Changing a helical minibinder against a glucose-specific EIIA protein

The target was the glucose-specific EIIA component of the PTS system from Buchnera aphidicola: MNIKKQCILSPITGIVQNIYNIKNTVISQKKIIIHSNKKIIVSPCNGKIKNYSSKKIEFLIQSEYGAKILIKNKLFKKKHQKYTVVSMNKEFVSTCTGKILFVIHNANSNNEPIHILTTIKITCKKEISDPKKKLYKTQAGLTILAYI

The starting design was a 73-residue minibinder: SEDEEDEELIKYIRDTIDIIMASVERNSDDEELTDRLSSLYNKIEKAIESGAEIQEILDLFQEMLELYVEGND

Predicted complex (target, then binder):
Amino acid sequence: MNIKKQCILSPITGIVQNIYNIKNTVISQKKIIIHSNKKIIVSPCNGKIKNYSSKKIEFLIQSEYGAKILIKNKLFKKKHQKYTVVSMNKEFVSTCTGKILFVIHNANSNNEPIHILTTIKITCKKEISDPKKKLYKTQAGLTILAYI
Amino acid sequence: SEDEEDEELIKYIRDTIDIIMASVERNSDDEELTDRLSSLYNKIEKAIESGAEIQEILDLFQEMLELYVEGND
Repeated sequence: MNIKKQCILSPITGIVQNIYNIKNTVISQKKIIIHSNKKIIVSPCNGKIKNYSSKKIEFLIQSEYGAKILIKNKLFKKKHQKYTVVSMNKEFVSTCTGKILFVIHNANSNNEPIHILTTIKITCKKEISDPKKKLYKTQAGLTILAYI
Repeated sequence: SEDEEDEELIKYIRDTIDIIMASVERNSDDEELTDRLSSLYNKIEKAIESGAEIQEILDLFQEMLELYVEGND
């Protein structure tokens, strides 16, 4: 039986680019950027929520397998567009893969998407395995970004 | 600052479209896909050089990303 690994899943539906995956003798670090025009952001794994900010649309997950997954979202919109961020959670609570953490509502237009750039940084003492493709489609809560 | 964030985003976009074109030129037998991607590459570079709104650049970038990923499935 293979050693059980934790899957780190995509927090947002979009197109992912793997930026780097660096390992030294102590720590592994992986950076991923996802470009999206969707409005739902979910938890990438099971763990505890840290640094949860609706203003910055940002959070850190301490995973069950010792990884820290920092997720930052930057919104790019046209000047006339207005939006609100609905926070579905609180800092220091448990979360699970696929749990909705943020929803972004366009206040004035349902048909004009807001572009979201999601930056994901995974830090772990274990090796981080990832797909070998540099660019691919993701679905929130379904597509695997990394194995730990 | 907003200007520094836009510069970082533009660098990410330029690096990404360069990666796409290098991959397609190296690995693709699909001349029509390559031509379409090259057209989008040129539109994005022209938009950046002309100082287009960041949203316009992102619209073109999204189109290029979707074309590349779909064409390489």

The binder laid its first and third helices across the target's strands and neighbouring loops. The middle of the target's site offered Ile33, Phe76 and Leu117 beside the polar Gln17, His35 and His115. Its Lys74 and Lys78 lay toward one end, and its Ile15, Leu135 and Lys137 toward the other. Every structure and binding effect described here was computed, not measured.

The first round made L9A in helix 1, where the binder's leucine had rested on the target's Phe76 and Leu117. Predicted binding was stronger, and the variant became the incumbent. Ala9 touched only Phe76, while the binder's Glu5 settled against the target's Lys74 and its Glu70 gained a salt bridge to the target's Lys137. The smaller side chain may have let the helices seat more comfortably.

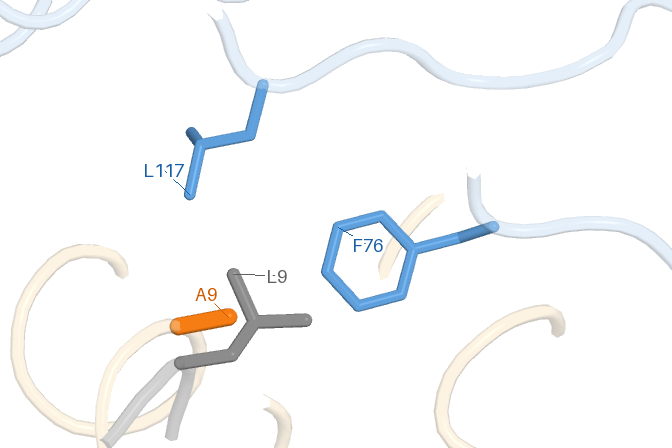
L9A beside the target's Phe76 and Leu117, with the old side chain gray, the new one orange and target residues blue. Here and below, any dashes link polar atoms that lie close in one sampled model; the text goes by what most predictions agree on, which may be fewer bonds.

Round two tried L65V in helix 3, replacing a leucine that lay against the target's Ile15 and His35. By the model, the variant was far less likely to bind, and no reliable complex emerged. Valine is shorter and branches close to the backbone, so it probably could not fill the same space.

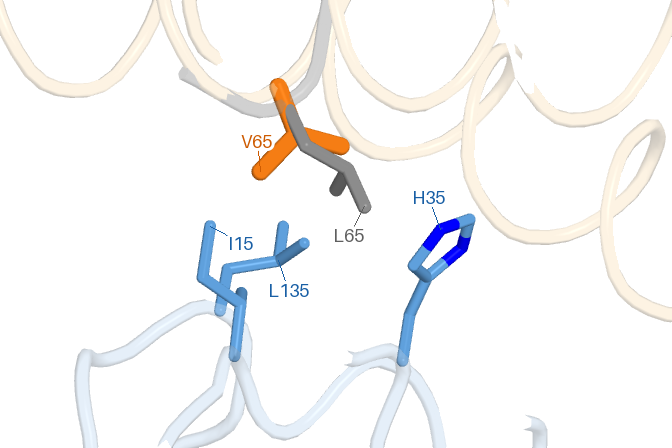
L65V laid onto the earlier design's pose, with the target's Ile15, His35 and Leu135.

Next came F61L, removing an aromatic ring from against the target's His35. Predicted binding was essentially unchanged, and Phe61 stayed. Leucine kept the contact, and the binder's Tyr12 and Leu58 also reached His35, while polar links to the target's Lys77 and Lys78 dropped away. The ring itself seemed dispensable.

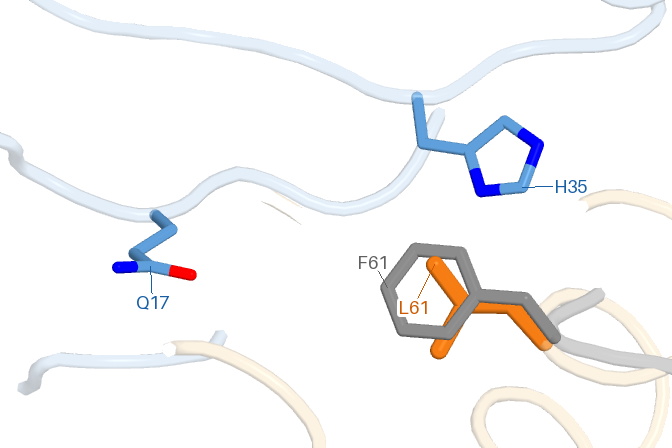
F61L with the target's Gln17 and His35.

Round four made E5Y, at the binder glutamate that formed a salt bridge with the target's Lys74. Predicted binding was much weaker, and the model could not place the binder with confidence. Tyrosine can lie along a lysine side chain but offers no negative charge, which may have been the trouble.

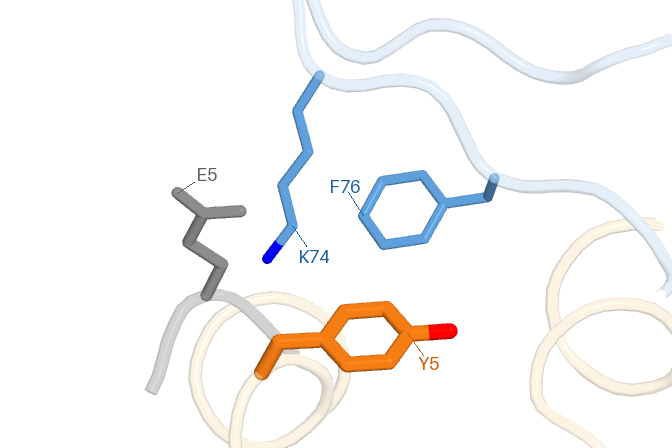
E5Y with the target's Lys74 and Phe76.

At the other end of the interface, E70W replaced the glutamate paired with the target's Lys137. This variant was far less likely to bind, by the model, and had no dependable pose. Losing the charge pair was a plausible cause, although the bulk of tryptophan could also have been responsible.

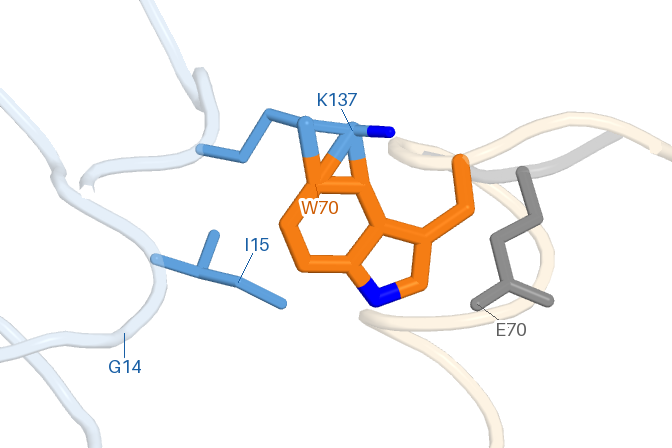
E70W with the target's Gly14, Ile15 and Lys137.

Round six returned to the binder's partner for the target's Lys74 with E5Q, which kept the side chain's size and removed its charge. Predicted binding was far weaker, again without a trustworthy complex. Since a near-identical shape fared poorly, as tyrosine had, the negative charge was probably what mattered.

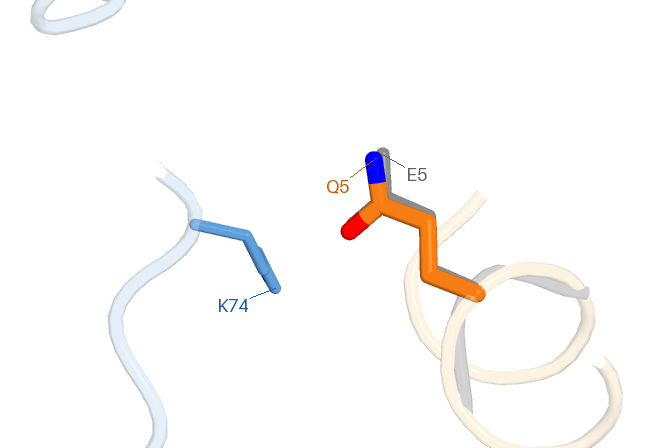
E5Q laid onto the earlier design's pose, with the target's Lys74.

Round seven combined E53Q + L58E. The binder's Glu53 sat in a loop without lasting target contact, whereas Leu58 in helix 3 pressed on the target's Phe76 and His115. The model made this pair much less likely to bind and found no convincing placement. Burying a carboxylate against Phe76 would be costly, making L58E the likelier culprit, but the changes were not tested separately.

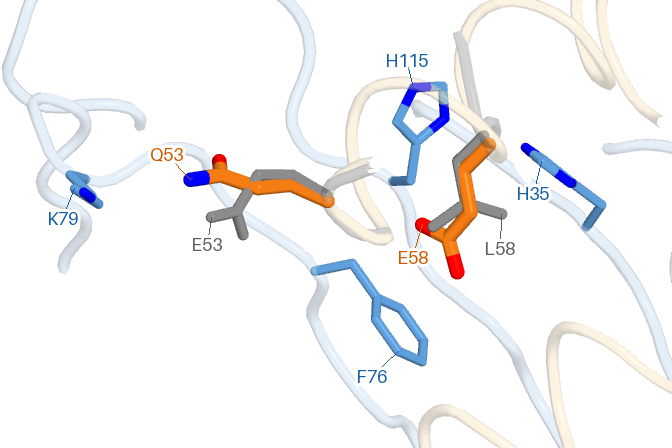
E53Q + L58E laid onto the earlier design's pose, with the target's His35, Phe76, Lys79 and His115.

Round eight tried Y12I, at a helix 1 tyrosine covering the target's Ile33 and Leu117. Predicted binding was weaker, so the tyrosine remained. Ile12 reached only Ile33, and the binder's Gln62 lost its hydrogen bond and packing with the target's His35. A long, flat side chain apparently spanned this stretch of sheet better than a compact one.

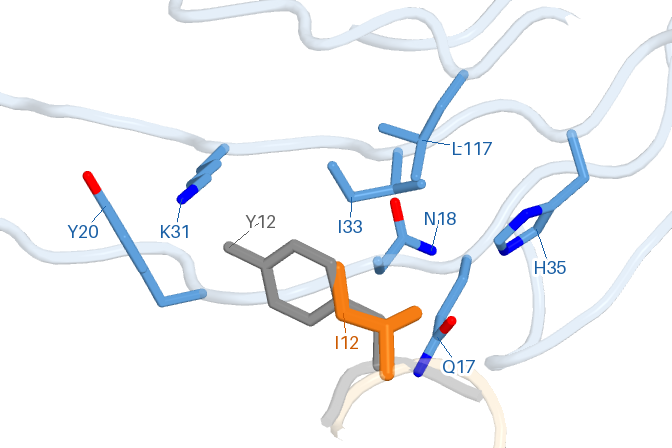
Y12I with the target's Gln17, Asn18, Tyr20, Lys31, Ile33, His35 and Leu117.

The next change, I13M, involved a helix 1 residue with no persistent target contact. The variant was far more likely to bind, by the model, and became the incumbent. Met13 only grazed the target's Gln17, so its own contacts did not explain the gain. Nearby, the binder's Tyr12 backbone and Asp15 gained hydrogen bonds to the target's Asn18 and Tyr20, respectively. The binder's Leu58 reached the target's His35, while links to Lys77 and Lys78 were lost. A small shift of the helices may have been responsible.

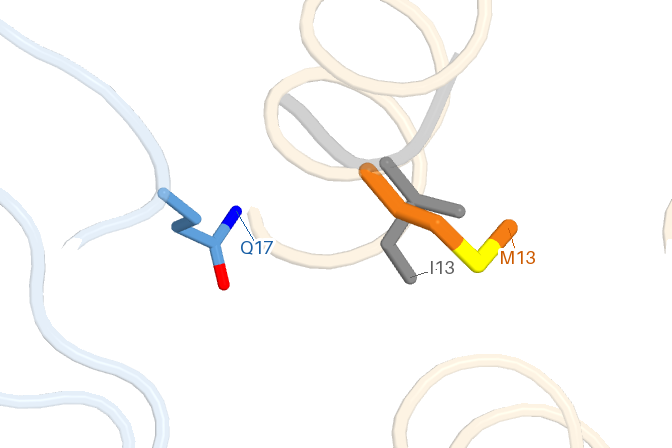
I13M with the target's Gln17.

Round ten made V69I, enlarging a helix 3 valine that touched the target's Leu135 and Lys137. Predicted binding stayed about level, and the valine was retained. Isoleucine additionally reached the target's Ile15 and Tyr136, but this edge of the interface seemed adequately filled already.

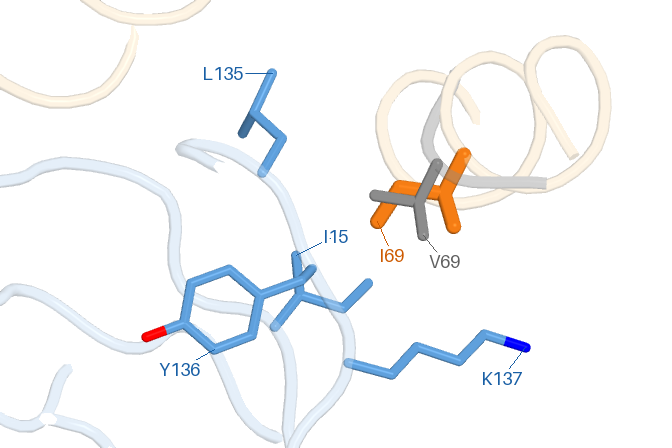
V69I with the target's Ile15, Leu135, Tyr136 and Lys137.

In round eleven, Q55V replaced a glutamine near the start of helix 3 that leaned on the target's Lys77, Lys78 and His115. Predicted binding was stronger, and this design took over as incumbent. Val55 kept both lysine contacts and let go of His115. The binder's Thr16 and Tyr12 backbone gained hydrogen bonds to the target's Gln17, though Thr16 left Leu135. A compact nonpolar group may have suited the hydrocarbon stems of the lysines better than a flexible amide.

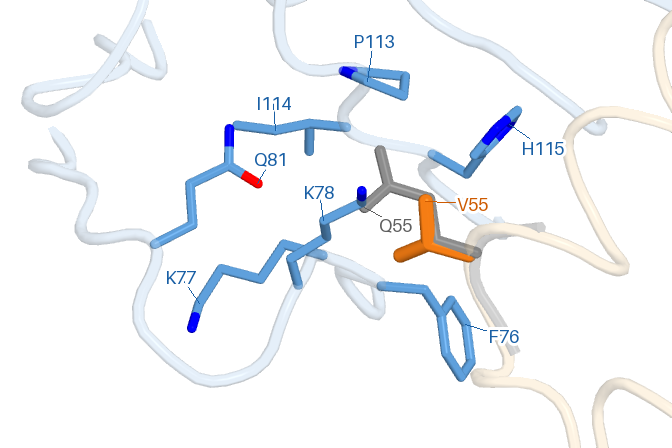
Q55V with the target's Phe76, Lys77, Lys78, Pro113 and His115 among the surrounding residues.

Round twelve tried D18S, at a binder aspartate in helix 1 that made no regular contact with the target. By the model, the variant was about as likely to bind, and it was not kept. Serine also stayed clear of the target, and new packing elsewhere, on the target's Leu135 and Pro113, brought no evident benefit.

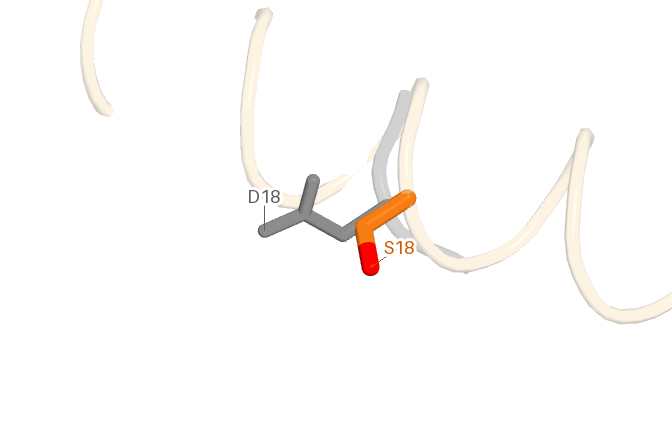
D18S, with no target residue close enough to be drawn.

Then came I54F, at a helix 3 isoleucine resting on the target's Phe76. Predicted binding hardly moved, and the incumbent stood. The new ring also lay against Phe76. Extra packing on the target's His35 and Tyr136 accompanied the loss of a hydrogen bond from the binder's Thr16 to the target's Gln17. Either hydrophobic side chain appeared to serve.

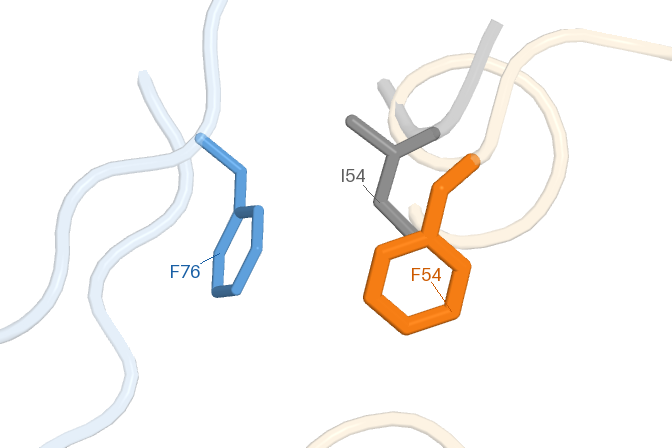
I54F with the target's Phe76.

Round fourteen made L58H, where the binder's leucine now touched the target's His35, Phe76 and His115. Predicted binding was much weaker. His58 stayed on Phe76 and even formed a hydrogen bond to His115, but it lost His35, and helix 1 lost hydrogen bonds to the target's Tyr20 and the Gln17 backbone. A polar ring was probably a poor substitute for leucine in this sheltered spot.

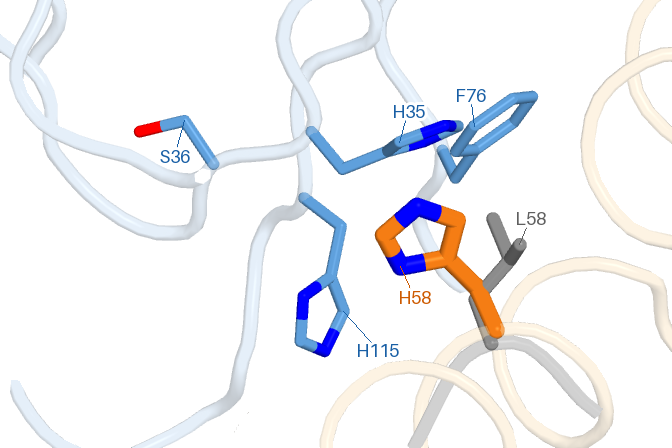
L58H with the target's His35, Ser36, Phe76 and His115.

Round fifteen paired M13I + F61Q. The binder's Met13 had only brushed the target's Gln17, while Phe61 lay against Gln17 and His35. The model rated the variant more likely to bind, and it became the incumbent. The restored Ile13 remained marginal, but Gln61 hydrogen-bonded to both Gln17 and His35. The binder's Val55, Leu58 and Leu65 gained packing on the target's Phe76, Leu117 and Gln17, respectively, while some helix 1 contacts lapsed. Satisfying polar groups with an amide was an attractive explanation, but neither change was tested alone in this background.

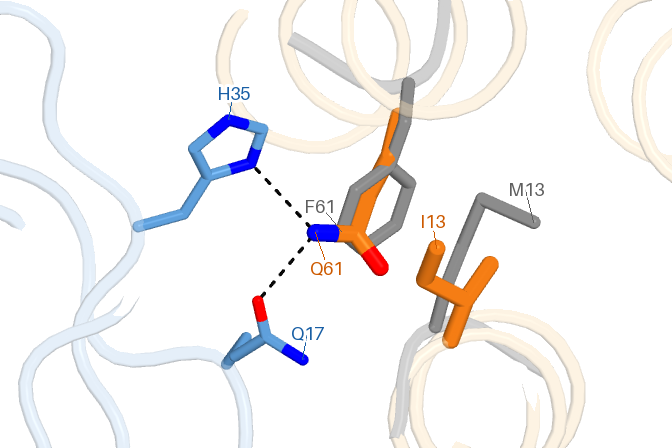
M13I + F61Q with the target's Gln17 and His35.

Round sixteen tried Q62L, at a binder glutamine that by then only skimmed the target's His35 and His115. Predicted binding was much the same, and the change was dropped. Leucine packed against the target's His35 and Asn37, perhaps gaining little because that surface was polar.

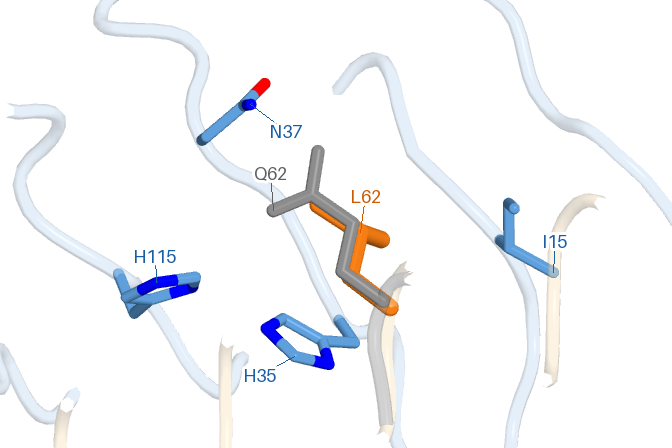
Q62L with the target's Ile15, His35, Asn37 and His115.

The next round made L65H, replacing the leucine that now nestled among the target's Ile15, Gln17 and His35. The variant was far less likely to bind, by the model, which gave no confident arrangement. Taken with the valine result, this suggested that the position needed both leucine's reach and its nonpolar character.

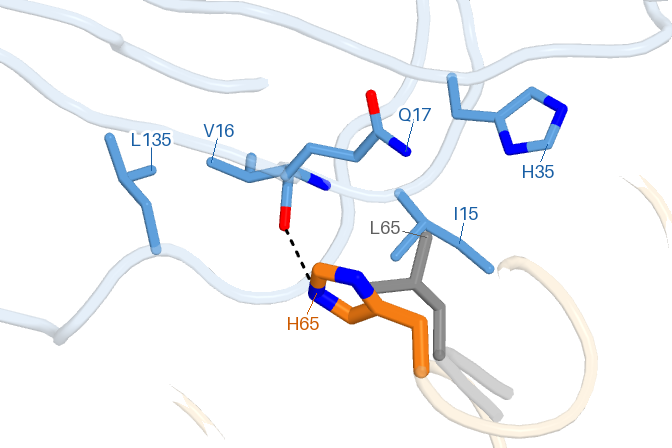
L65H with the target's Ile15, Val16, Gln17, His35 and Leu135.

Round eighteen made L58T, at the leucine bridging the target's His35, Phe76, His115 and Leu117. Predicted binding was far weaker. Thr58 no longer reached Leu117. The binder's Tyr12 also came away from the target's Asn18 and Lys31, and its Thr16 lost a hydrogen bond to the target's Gln17. Every replacement tried at 58 had been more polar than leucine, which pointed to a need for a well-fitting hydrophobe.

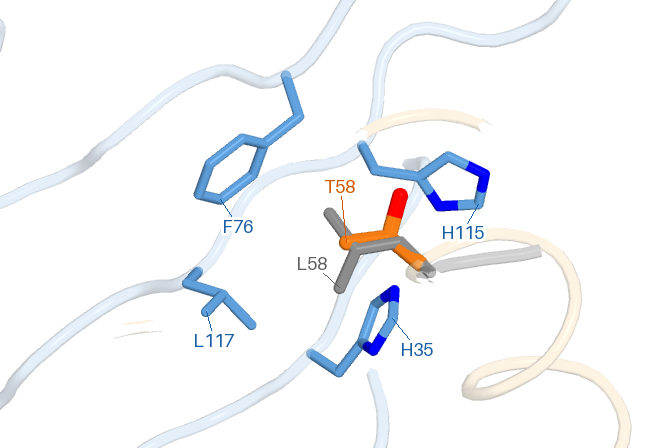
L58T with the target's His35, Phe76, His115 and Leu117.

The best design overall came from round fifteen and carried L9A + Q55V + F61Q, with position 13 back at isoleucine. Its predicted binding was far stronger than the starting design's, and its interface was modelled with confidence.

Its sequence was: SEDEEDEEAIKYIRDTIDIIMASVERNSDDEELTDRLSSLYNKIEKAIESGAEIVEILDLQQEMLELYVEGND

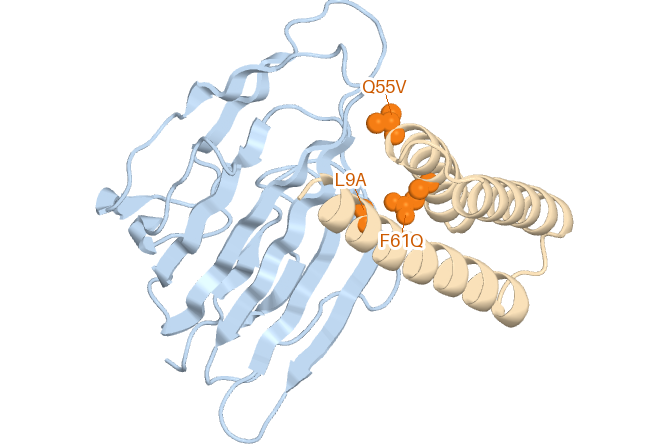
The whole final complex, with the target pale blue, the binder pale orange and the side chains that differ from the start as orange spheres.

Against this target, the predictions favor a binder anchored by two leucines in helix 3: Leu58 over the target's His35, Phe76, His115 and Leu117, and Leu65 against its Ile15, Gln17 and His35. Around the target's Phe76, they favor a small side chain at binder position 9, a compact nonpolar one at 55 and a hydrophobe at 54. They also favor acidic residues at binder positions 5 and 70, facing the target's Lys74 and Lys137, with the evidence for charge clearest at 5.

Between those ends, the predictions favor a large aromatic at binder position 12, which in the best design covered the target's Asn18, Tyr20, Lys31 and Ile33. The binder's Asp15, Thr16 and Gln61 supplied hydrogen bonds to the target's Tyr20, Gln17, Asn18 and His35, though their individual worth was not established. The changes to avoid are shorter or polar side chains at the leucine anchors, removal of either charge pair, and shrinking Tyr12. Added hydrophobic contact at binder positions 54, 62 and 69 left predicted binding about where it was.